# Nanobody design against beta-alanine degradation protein BauB

Target sequence: MHGRVGPRGGPMSGPQDRPKAVGTVQVDNERVIVTEWRFAPGAETGQHRHGFDYVVVPMTTGALRLQTPAGEVTSQLVAGQAYYRPAGVEHNVINAHEGECVFVEIEIKPAAGAAGAGGSQ

Starting nanobody, numbered sequentially along the chain: QLQLQESGPGLVKPSETLSLTCTVSGGPVIRSLYASGWIRQPPGKGLEWIGHIDFRRTIYYNPSLENRVTISVDTSKNQFSLKLSSVTAADTAVYYCARGKAGGGPLDVNNLDYRGQGTLVTVSS

Here is the predicted structure of the unmutated complex.
Amino acid sequence: MHGRVGPRGGPMSGPQDRPKAVGTVQVDNERVIVTEWRFAPGAETGQHRHGFDYVVVPMTTGALRLQTPAGEVTSQLVAGQAYYRPAGVEHNVINAHEGECVFVEIEIKPAAGAAGAGGSQ
Amino acid sequence: QLQLQESGPGLVKPSETLSLTCTVSGGPVIRSLYASGWIRQPPGKGLEWIGHIDFRRTIYYNPSLENRVTISVDTSKNQFSLKLSSVTAADTAVYYCARGKAGGGPLDVNNLDYRGQGTLVTVSS
């Protein structure tokens, strides 16, 4: 027995005490997947690791609480101010704002044979 | 009709890596709005979700297994794979590859769209 209270991150975050973020796919083609993510207050994605480089375009201003292997950090979202993250980012994303949080996530598929391409400079 | 078939060694020594492959036939390994992954059933226990990869190539995994789980996909072979490192006798189980709808949470082990027949993996003791 590890003596810990149950896991707090990942898709199997038990207990299931946070609402789930709702993803709606807007584009899924050979180049990109575009997903709108909508978070009620306190909603979470579950612990995950990204398979593609991606851009986040916030539609609302607010705060995210990110649970990462290195610890928990707060990230501020400003509507209209996009940012980039590389493939391999690992976290659980929680809406720390008292209102709804919405952002569009644009996942960038590598071109055939293009190793290491990614990330805006 | 989509079918899932597990393959890999049935006997693994303690401290080594358990490695399994799932071959998908009758449909693509990556399909929009779907996730493919691994569940297991230890002797005398219920089904336990290990992890999955969804159509966005995002990997979700059981936090209790956290740094021991690697899941990958090979679209050219229409396969996805599990590696579970540093195994002990507690990892002895029937392992199933599985597929369900991507929902941002664990695959619902009781409501999968598809499941393989399962393969027993024994960690020798």
């Amino acid at each position: 027995m590890h003596g810990r209270v149950g896991p707090r991150g990942g898709p199997m975050s038990g207990p299931q005490d946070r609402p789930k973020a709702v993803g709606t796919v807007q584009v899924d083609n050979e180049r990109v997947i575009v997903t709108e993510w909508r978070f009620a207050p306190g909603a979470e994605t579950g612990q995950h690791r990204h398979g593609f480089d991606y851009v986040v375009v916030p539609m609302t201003t607010g705060a995210l609480r990110l649970q990462t292997p290195a610890g928990e950090v707060t990230s501020q979202l400003v509507a209209g101010q996009a940012y980039y993250r590389p493939a391999g980012v690992e976290h659980n994303v929680i809406n720390a704002h008292e209102g709804e949080c919405v952002f569009v996530e644009i996942e960038i598929k590598p071109a055939a044979g293009a190793a290491g391409a990614g990330g805006s400079q | 009709q989509l079918q899932l078939q597990e393959s890999g060694p049935g006997l693994v020594k303690p401290s080594e890596t358990l490695s399994l492959t799932c071959t998908v036939s009758g449909g693509p390994v990556i399909r929009s709005l779907y996730a493919s992954g691994w569940i297991r059933q230890p002797p005398g226990k219920g089904l336990e979700w290990i992890g999955h990869i969804d159509f966005r190539r995002t990997i979700y995994y059981n936090p209790s297994l956290e740094n021991r789980v690697t899941i990958s996909v090979d679209t050219s072979k229409n396969q996805f794979s599990l590696k579970l490192s540093s195994v002990t006798a507690a990892d002895t189980a029937v392992y199933y590859c599985a597929r369900g709808k991507a929902g941002g949470g664990p695959l619902d082990v009781n409501n999968l769209d598809y499941r393989g027949q399962g393969t027993l993996v024994t960690v020798s003791s």

All structures and binding changes here are computed predictions, not laboratory measurements.

## Around the target's Val25 and Asp28

Step 1. What does F55L do in the binder's CDR2?

Result: Predicted binding is much weaker than for the parent sequence, the best design so far. Phe55 rests against target Val25, but the leucine variant cannot be placed reliably on BauB. Leucine is also hydrophobic, so the ring's size or shape probably matters.

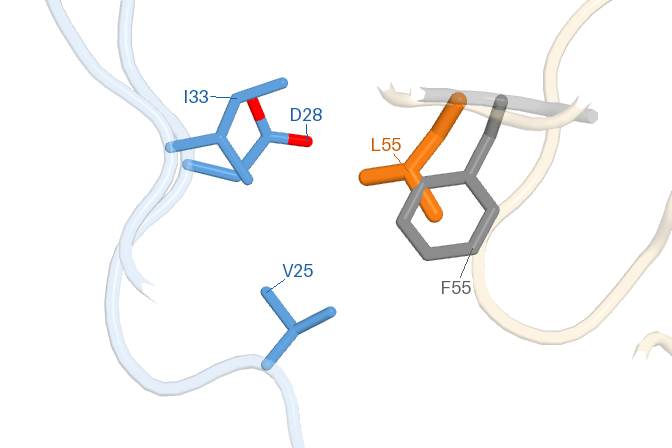
F55L near target Val25, Asp28 and Ile33, with the old side chain gray, the new one orange and target residues blue. The close-ups each come from a single predicted structure, whose polar contacts are dashed; a bond that most other predictions lack is treated as absent in the text.

Step 2. What happens with F55E plus G105E in CDR3?

Result: The pair comes out far behind in the prediction, with no dependable binding mode. Binder Gly105 only grazes target Lys20 in the parent. Putting a charge beside the target's nonpolar Val25 is a plausible cause, though neither mutation is tested alone.

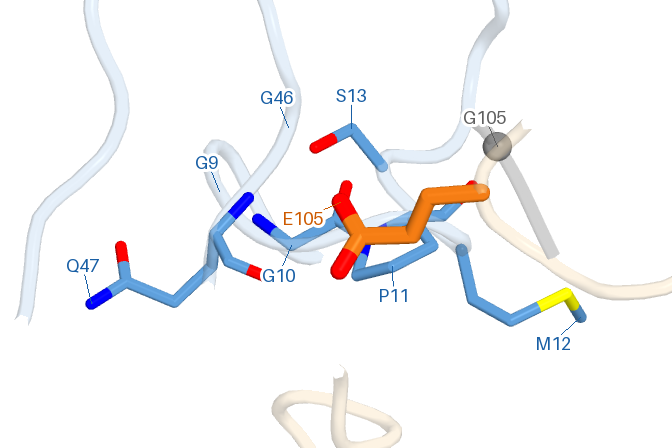
G105E laid onto the parent's pose, near target Met12, Gly46 and Gln47.

Step 3. How does S32Y fare in CDR1?

Result: Predicted binding is sharply reduced. Ser32 hydrogen-bonds to target Asp28, and with tyrosine the complex becomes uncertain. Both side chains carry a hydroxyl, but tyrosine likely holds it too far out to make the same bond.

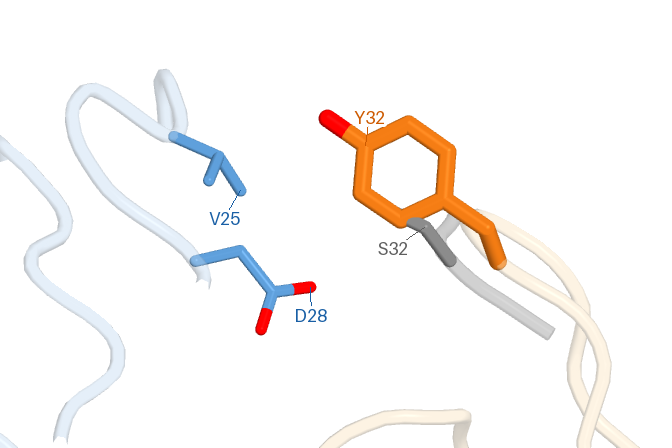
S32Y beside target Val25 and Asp28.

## The CDR2 strand and the CDR3 loop

Step 4. What is the effect of Y60D in CDR2?

Result: The predicted effect is strongly negative. Tyr60 lies against target His48, whereas the aspartate variant finds no clear placement. A short, charged side chain probably cannot replace the ring's broad surface.

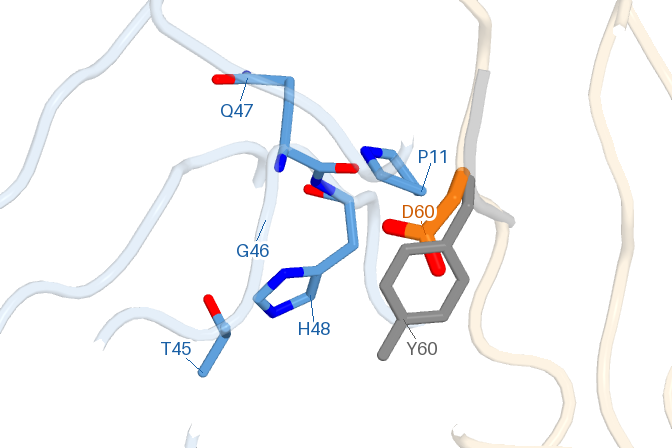
Y60D overlaid on the parent's pose, near target Gln47 and His48.

Step 5. What about Y60L together with G105Y?

Result: This pair is computed to be highly unfavorable, leaving the binder's position unresolved. Leucine removes the ring beside target His48, while tyrosine adds bulk at a flexible glycine near target Lys20. Either could be responsible.

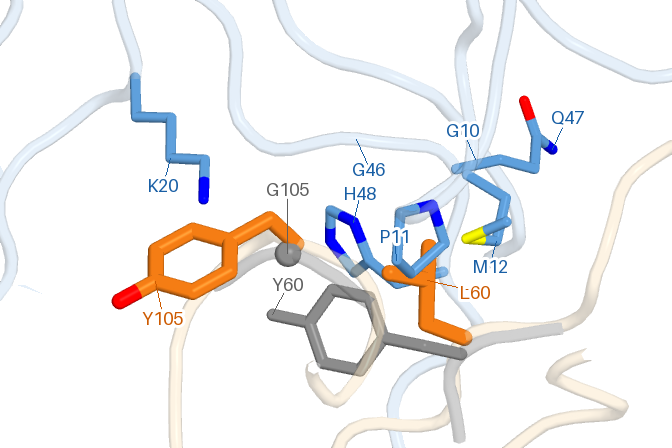
Y60L and G105Y on the parent's pose, with target Met12, Lys20 and His48.

Step 6. How does G103S in CDR3 compare?

Result: Predicted binding is essentially unchanged, and the parent sequence stays. Neither glycine nor serine makes a lasting target contact here, which may explain the tolerance.

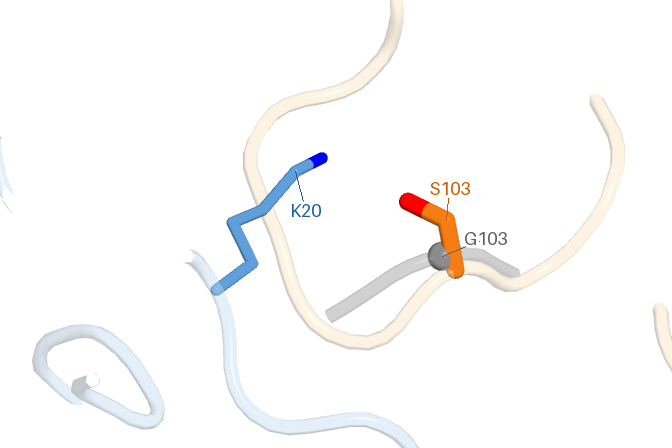
G103S with target Lys20.

Step 7. What follows from combining R56V and Y60T?

Result: Predicted binding is far weaker. In the parent, Arg56 lies against target Ile33 and Glu107 and forms salt bridges with target Glu105 and Glu107. The variant, which has no reliable placement, lacks both that positive charge and the ring facing target His48. The two effects cannot be separated.

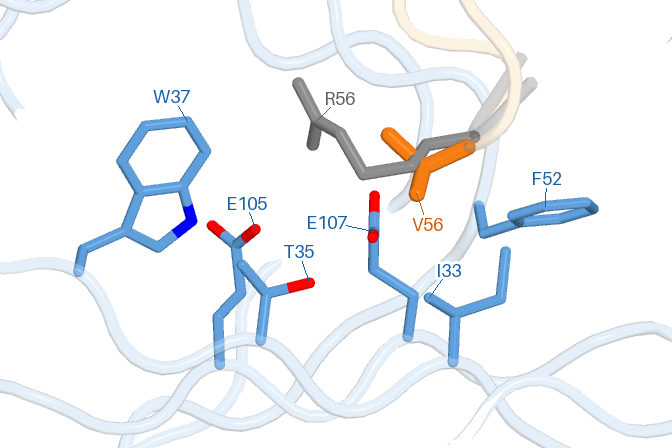
R56V on the parent's pose, near target Ile33, Glu105 and Glu107.

Step 8. What does R56E do alone?

Result: It comes out far behind in the prediction, and no well-defined complex emerges. Glutamate replaces arginine's positive charge with a negative one, so attraction to target Glu105 and Glu107 likely turns into repulsion.

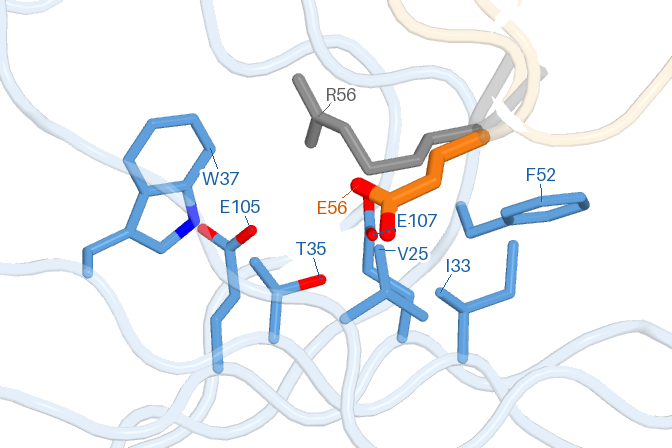
R56E overlaid on the parent's pose, among target Ile33, Trp37, Glu105 and Glu107.

Step 9. How does CDR3 respond to P106I?

Result: The predicted effect is about neutral, and the mutation is not kept. Pro106 brushes target Met12, while isoleucine brushes target Lys20. The binder shifts and its Gly105 gains a backbone hydrogen bond with target Thr45, so a new bond need not bring a net gain.

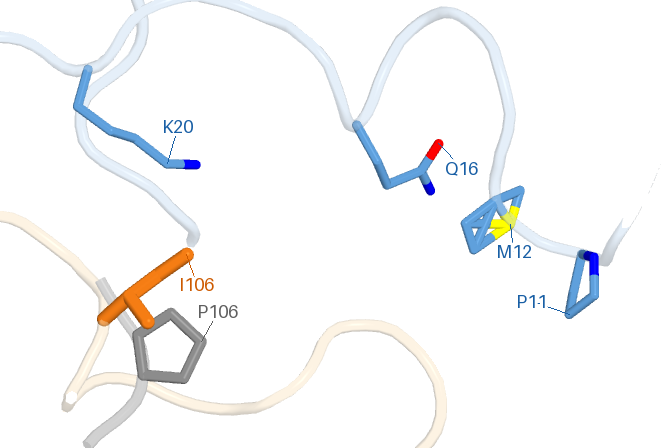
P106I near target Met12 and Lys20.

Step 10. What does T58I change in CDR2?

Result: Predicted binding is greatly reduced. Thr58 sits against target His48, and with isoleucine the arrangement becomes uncertain. Both side chains are beta-branched, so the extra bulk or the missing hydroxyl may be the cause.

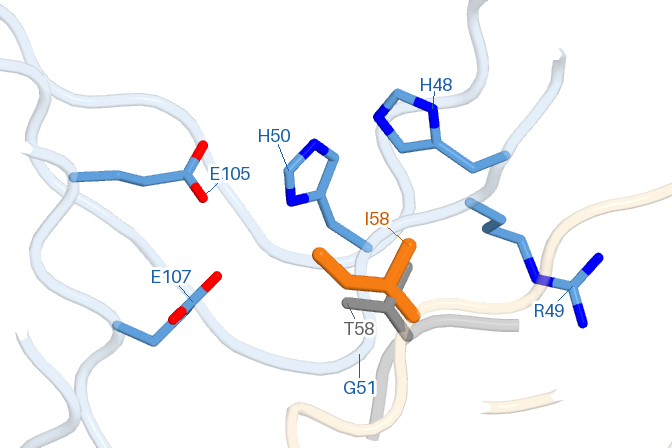
T58I near target His48, Arg49 and His50.

Step 11. What happens when R56G accompanies G105R?

Result: The combination is computed to be very unfavorable, with no trustworthy binding mode. Net charge is preserved, but an arginine at binder position 105, near target Lys20, probably cannot replace the salt bridges of Arg56. It may also do harm itself.

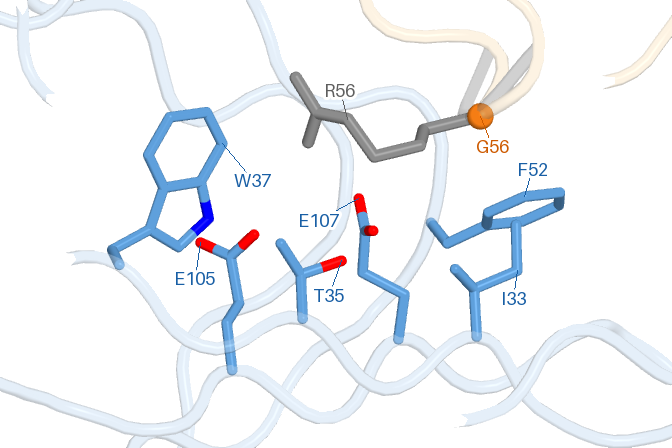
R56G on the parent's pose, with target Ile33, Glu105 and Glu107.

Step 12. How do I59V and Y61F fare together?

Result: Predicted binding is improved, and this variant becomes the parent sequence. Val59 keeps the backbone hydrogen bond that isoleucine makes with target Arg49. Phe61 gives up tyrosine's hydrogen bond to target Glu90 but still rests against target Gln47 and Glu90. As the binder shifts, Phe61 also reaches target His48 and forms a backbone hydrogen bond with Gln47.

Slightly smaller side chains may let the two backbones pair more fully, although neither mutation can be credited alone.

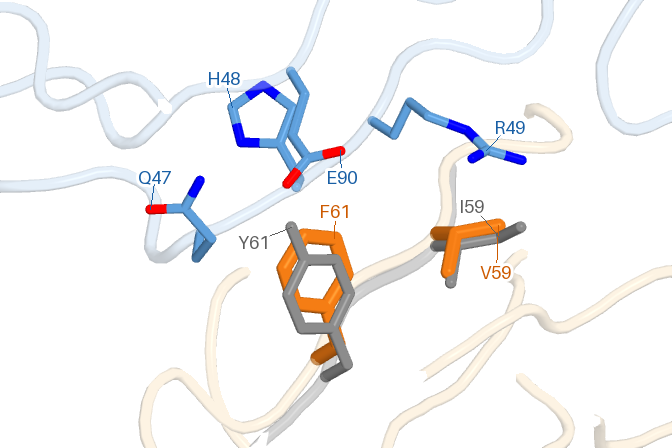
I59V and Y61F with target Gln47, His48, Arg49 and Glu90.

Step 13. What does Y60E do in this new parent?

Result: The predicted effect is strongly negative. The Tyr60 ring beside target His48 is gone, and the binder has no settled position. Glutamate's extra length over aspartate does not restore the interface, and all the variants here fit a preference for an aromatic ring.

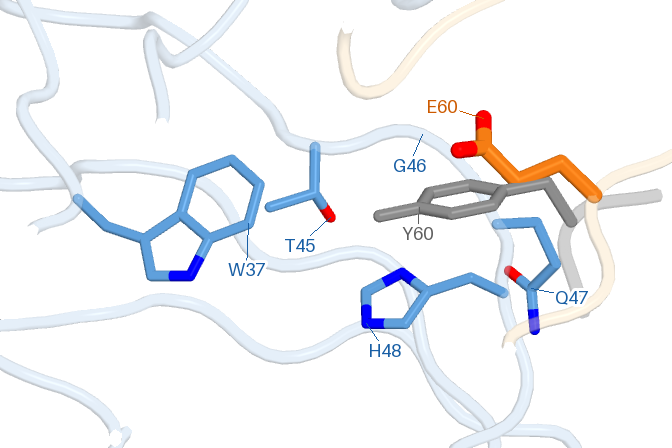
Y60E near target Gly46, Gln47 and His48.

Step 14. What about R56K with T58S?

Result: Predicted binding is much weaker, and the complex is poorly defined. Lysine keeps the charge that suits target Glu107 but lacks arginine's flat guanidinium group. Serine keeps threonine's hydroxyl but drops a methyl group at a position touching target His48. Exact shape seems to matter at one or both sites.

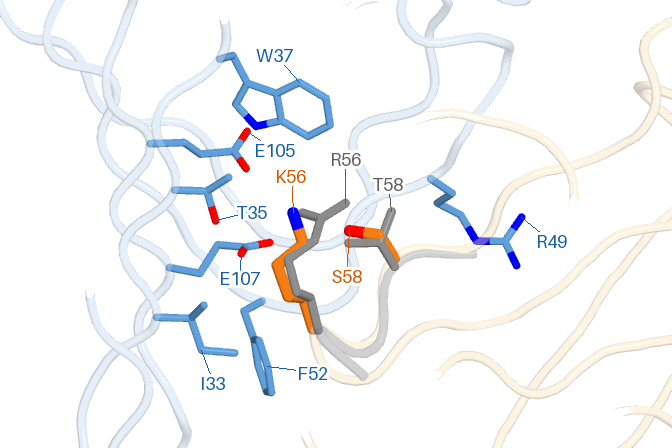
R56K and T58S near target Ile33, Arg49, Glu105 and Glu107.

## Around the target's Trp37 and Thr45

Step 15. What is the effect of G104S in CDR3?

Result: Predicted binding is much stronger, and G104S joins I59V and Y61F in the parent sequence. Gly104 only skims target Thr45 and Gly46. Ser104 hydrogen-bonds to the backbone of target Ala21 and nestles against Ala21, Trp37 and Thr45. Binder Gly105 also gains a backbone hydrogen bond with target Thr45.

That last bond appears without benefit in step 9, so the gain probably owes more to serine's own contacts, its small polar side chain anchoring a flexible loop.

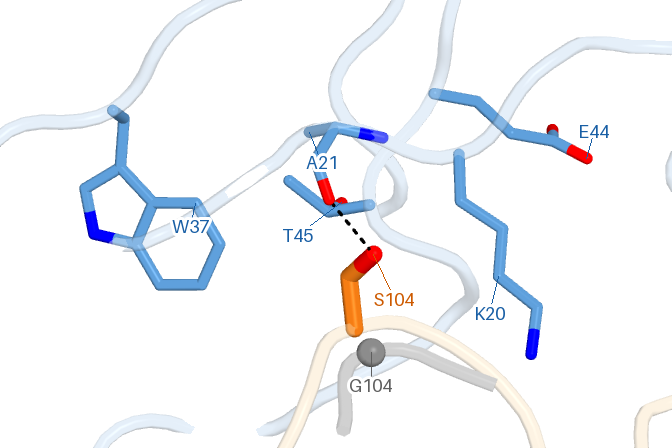
G104S among target Ala21, Trp37 and Thr45.

Step 16. How does L33Y in CDR1 fare alongside G105Q?

Result: The pair comes out far behind in the prediction. Tyr33 touches target Val25, as leucine does. Gln105 loses glycine's backbone bond to target Thr45 and only grazes Lys20, Thr45 and Gly46. Elsewhere, binder Phe55 parts from target Ile33, Ser104 no longer rests on target Thr45, and Phe61 loses its backbone bond to target Gln47.

Glycine may allow a loop shape that glutamine resists, but the larger Tyr33 could also displace the binder.

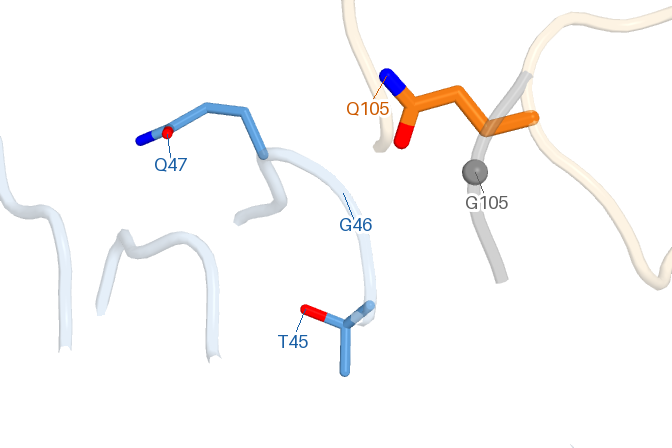
G105Q beside target Thr45, Gly46 and Gln47.

Step 17. What do R56H and P106K do together?

Result: Predicted binding is heavily reduced, with no reliable placement. In this parent, Arg56 lies against target Ile33, Trp37 and Glu107 and forms a salt bridge with Glu107, while Pro106 lightly meets target Lys20. Histidine, shorter and mostly neutral, probably cannot fill arginine's role. A lysine near Lys20 may add repulsion.

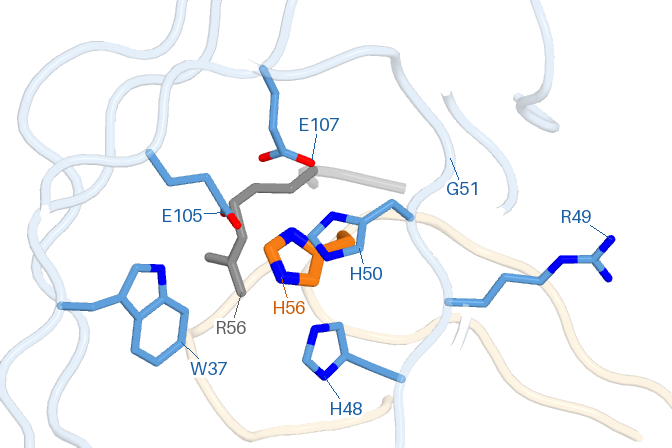
R56H near target Trp37, Glu105 and Glu107.

## The whole interface

The best design, from step 15, carries I59V, Y61F and G104S. It comes out far ahead of the start in the prediction, and its interface is modelled with confidence.

Final sequence: QLQLQESGPGLVKPSETLSLTCTVSGGPVIRSLYASGWIRQPPGKGLEWIGHIDFRRTVYFNPSLENRVTISVDTSKNQFSLKLSSVTAADTAVYYCARGKAGSGPLDVNNLDYRGQGTLVTVSS

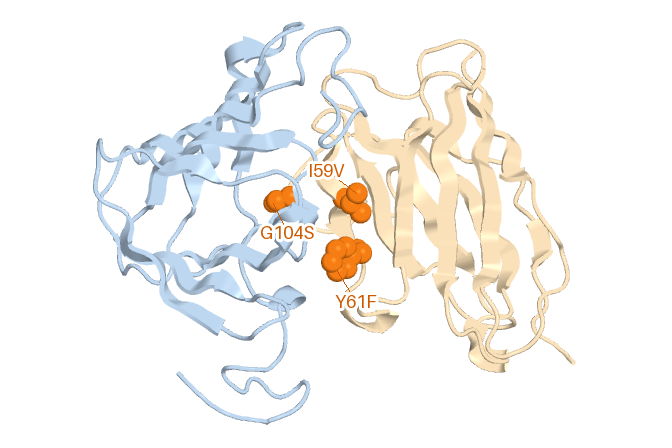
The final complex, with the target pale blue, the binder pale orange and the I59V, Y61F and G104S side chains as orange spheres.

The predictions favor a binder whose CDR2 pairs backbone to backbone with BauB: Arg57 with target Gly51, Val59 with target Arg49, and Phe61 with target Gln47. The hydrophobic Val59 and Phe61 are favored as a pair. Around them, the preferred side chains are a long, positive arginine at 56 for target Glu107, a compact threonine at 58 and an aromatic tyrosine at 60 for target His48, and a phenylalanine ring at 55 for target Val25 and Ile33.

In the other loops, the predictions favor small polar residues where a partner is within reach: Ser32 for target Asp28 and Ser104 for the backbone of target Ala21. Binder Leu33 and Gly105 look worth keeping, though they are changed only in paired mutations. Positions 103 and 106 each tolerate the one mutation tried there alone.

The predictions disfavor acidic residues at binder positions 56 and 60, loss of the rings at 55 and 60, and added bulk at 32 and 58. Every variant lacking Arg56 is computed to bind far more weakly.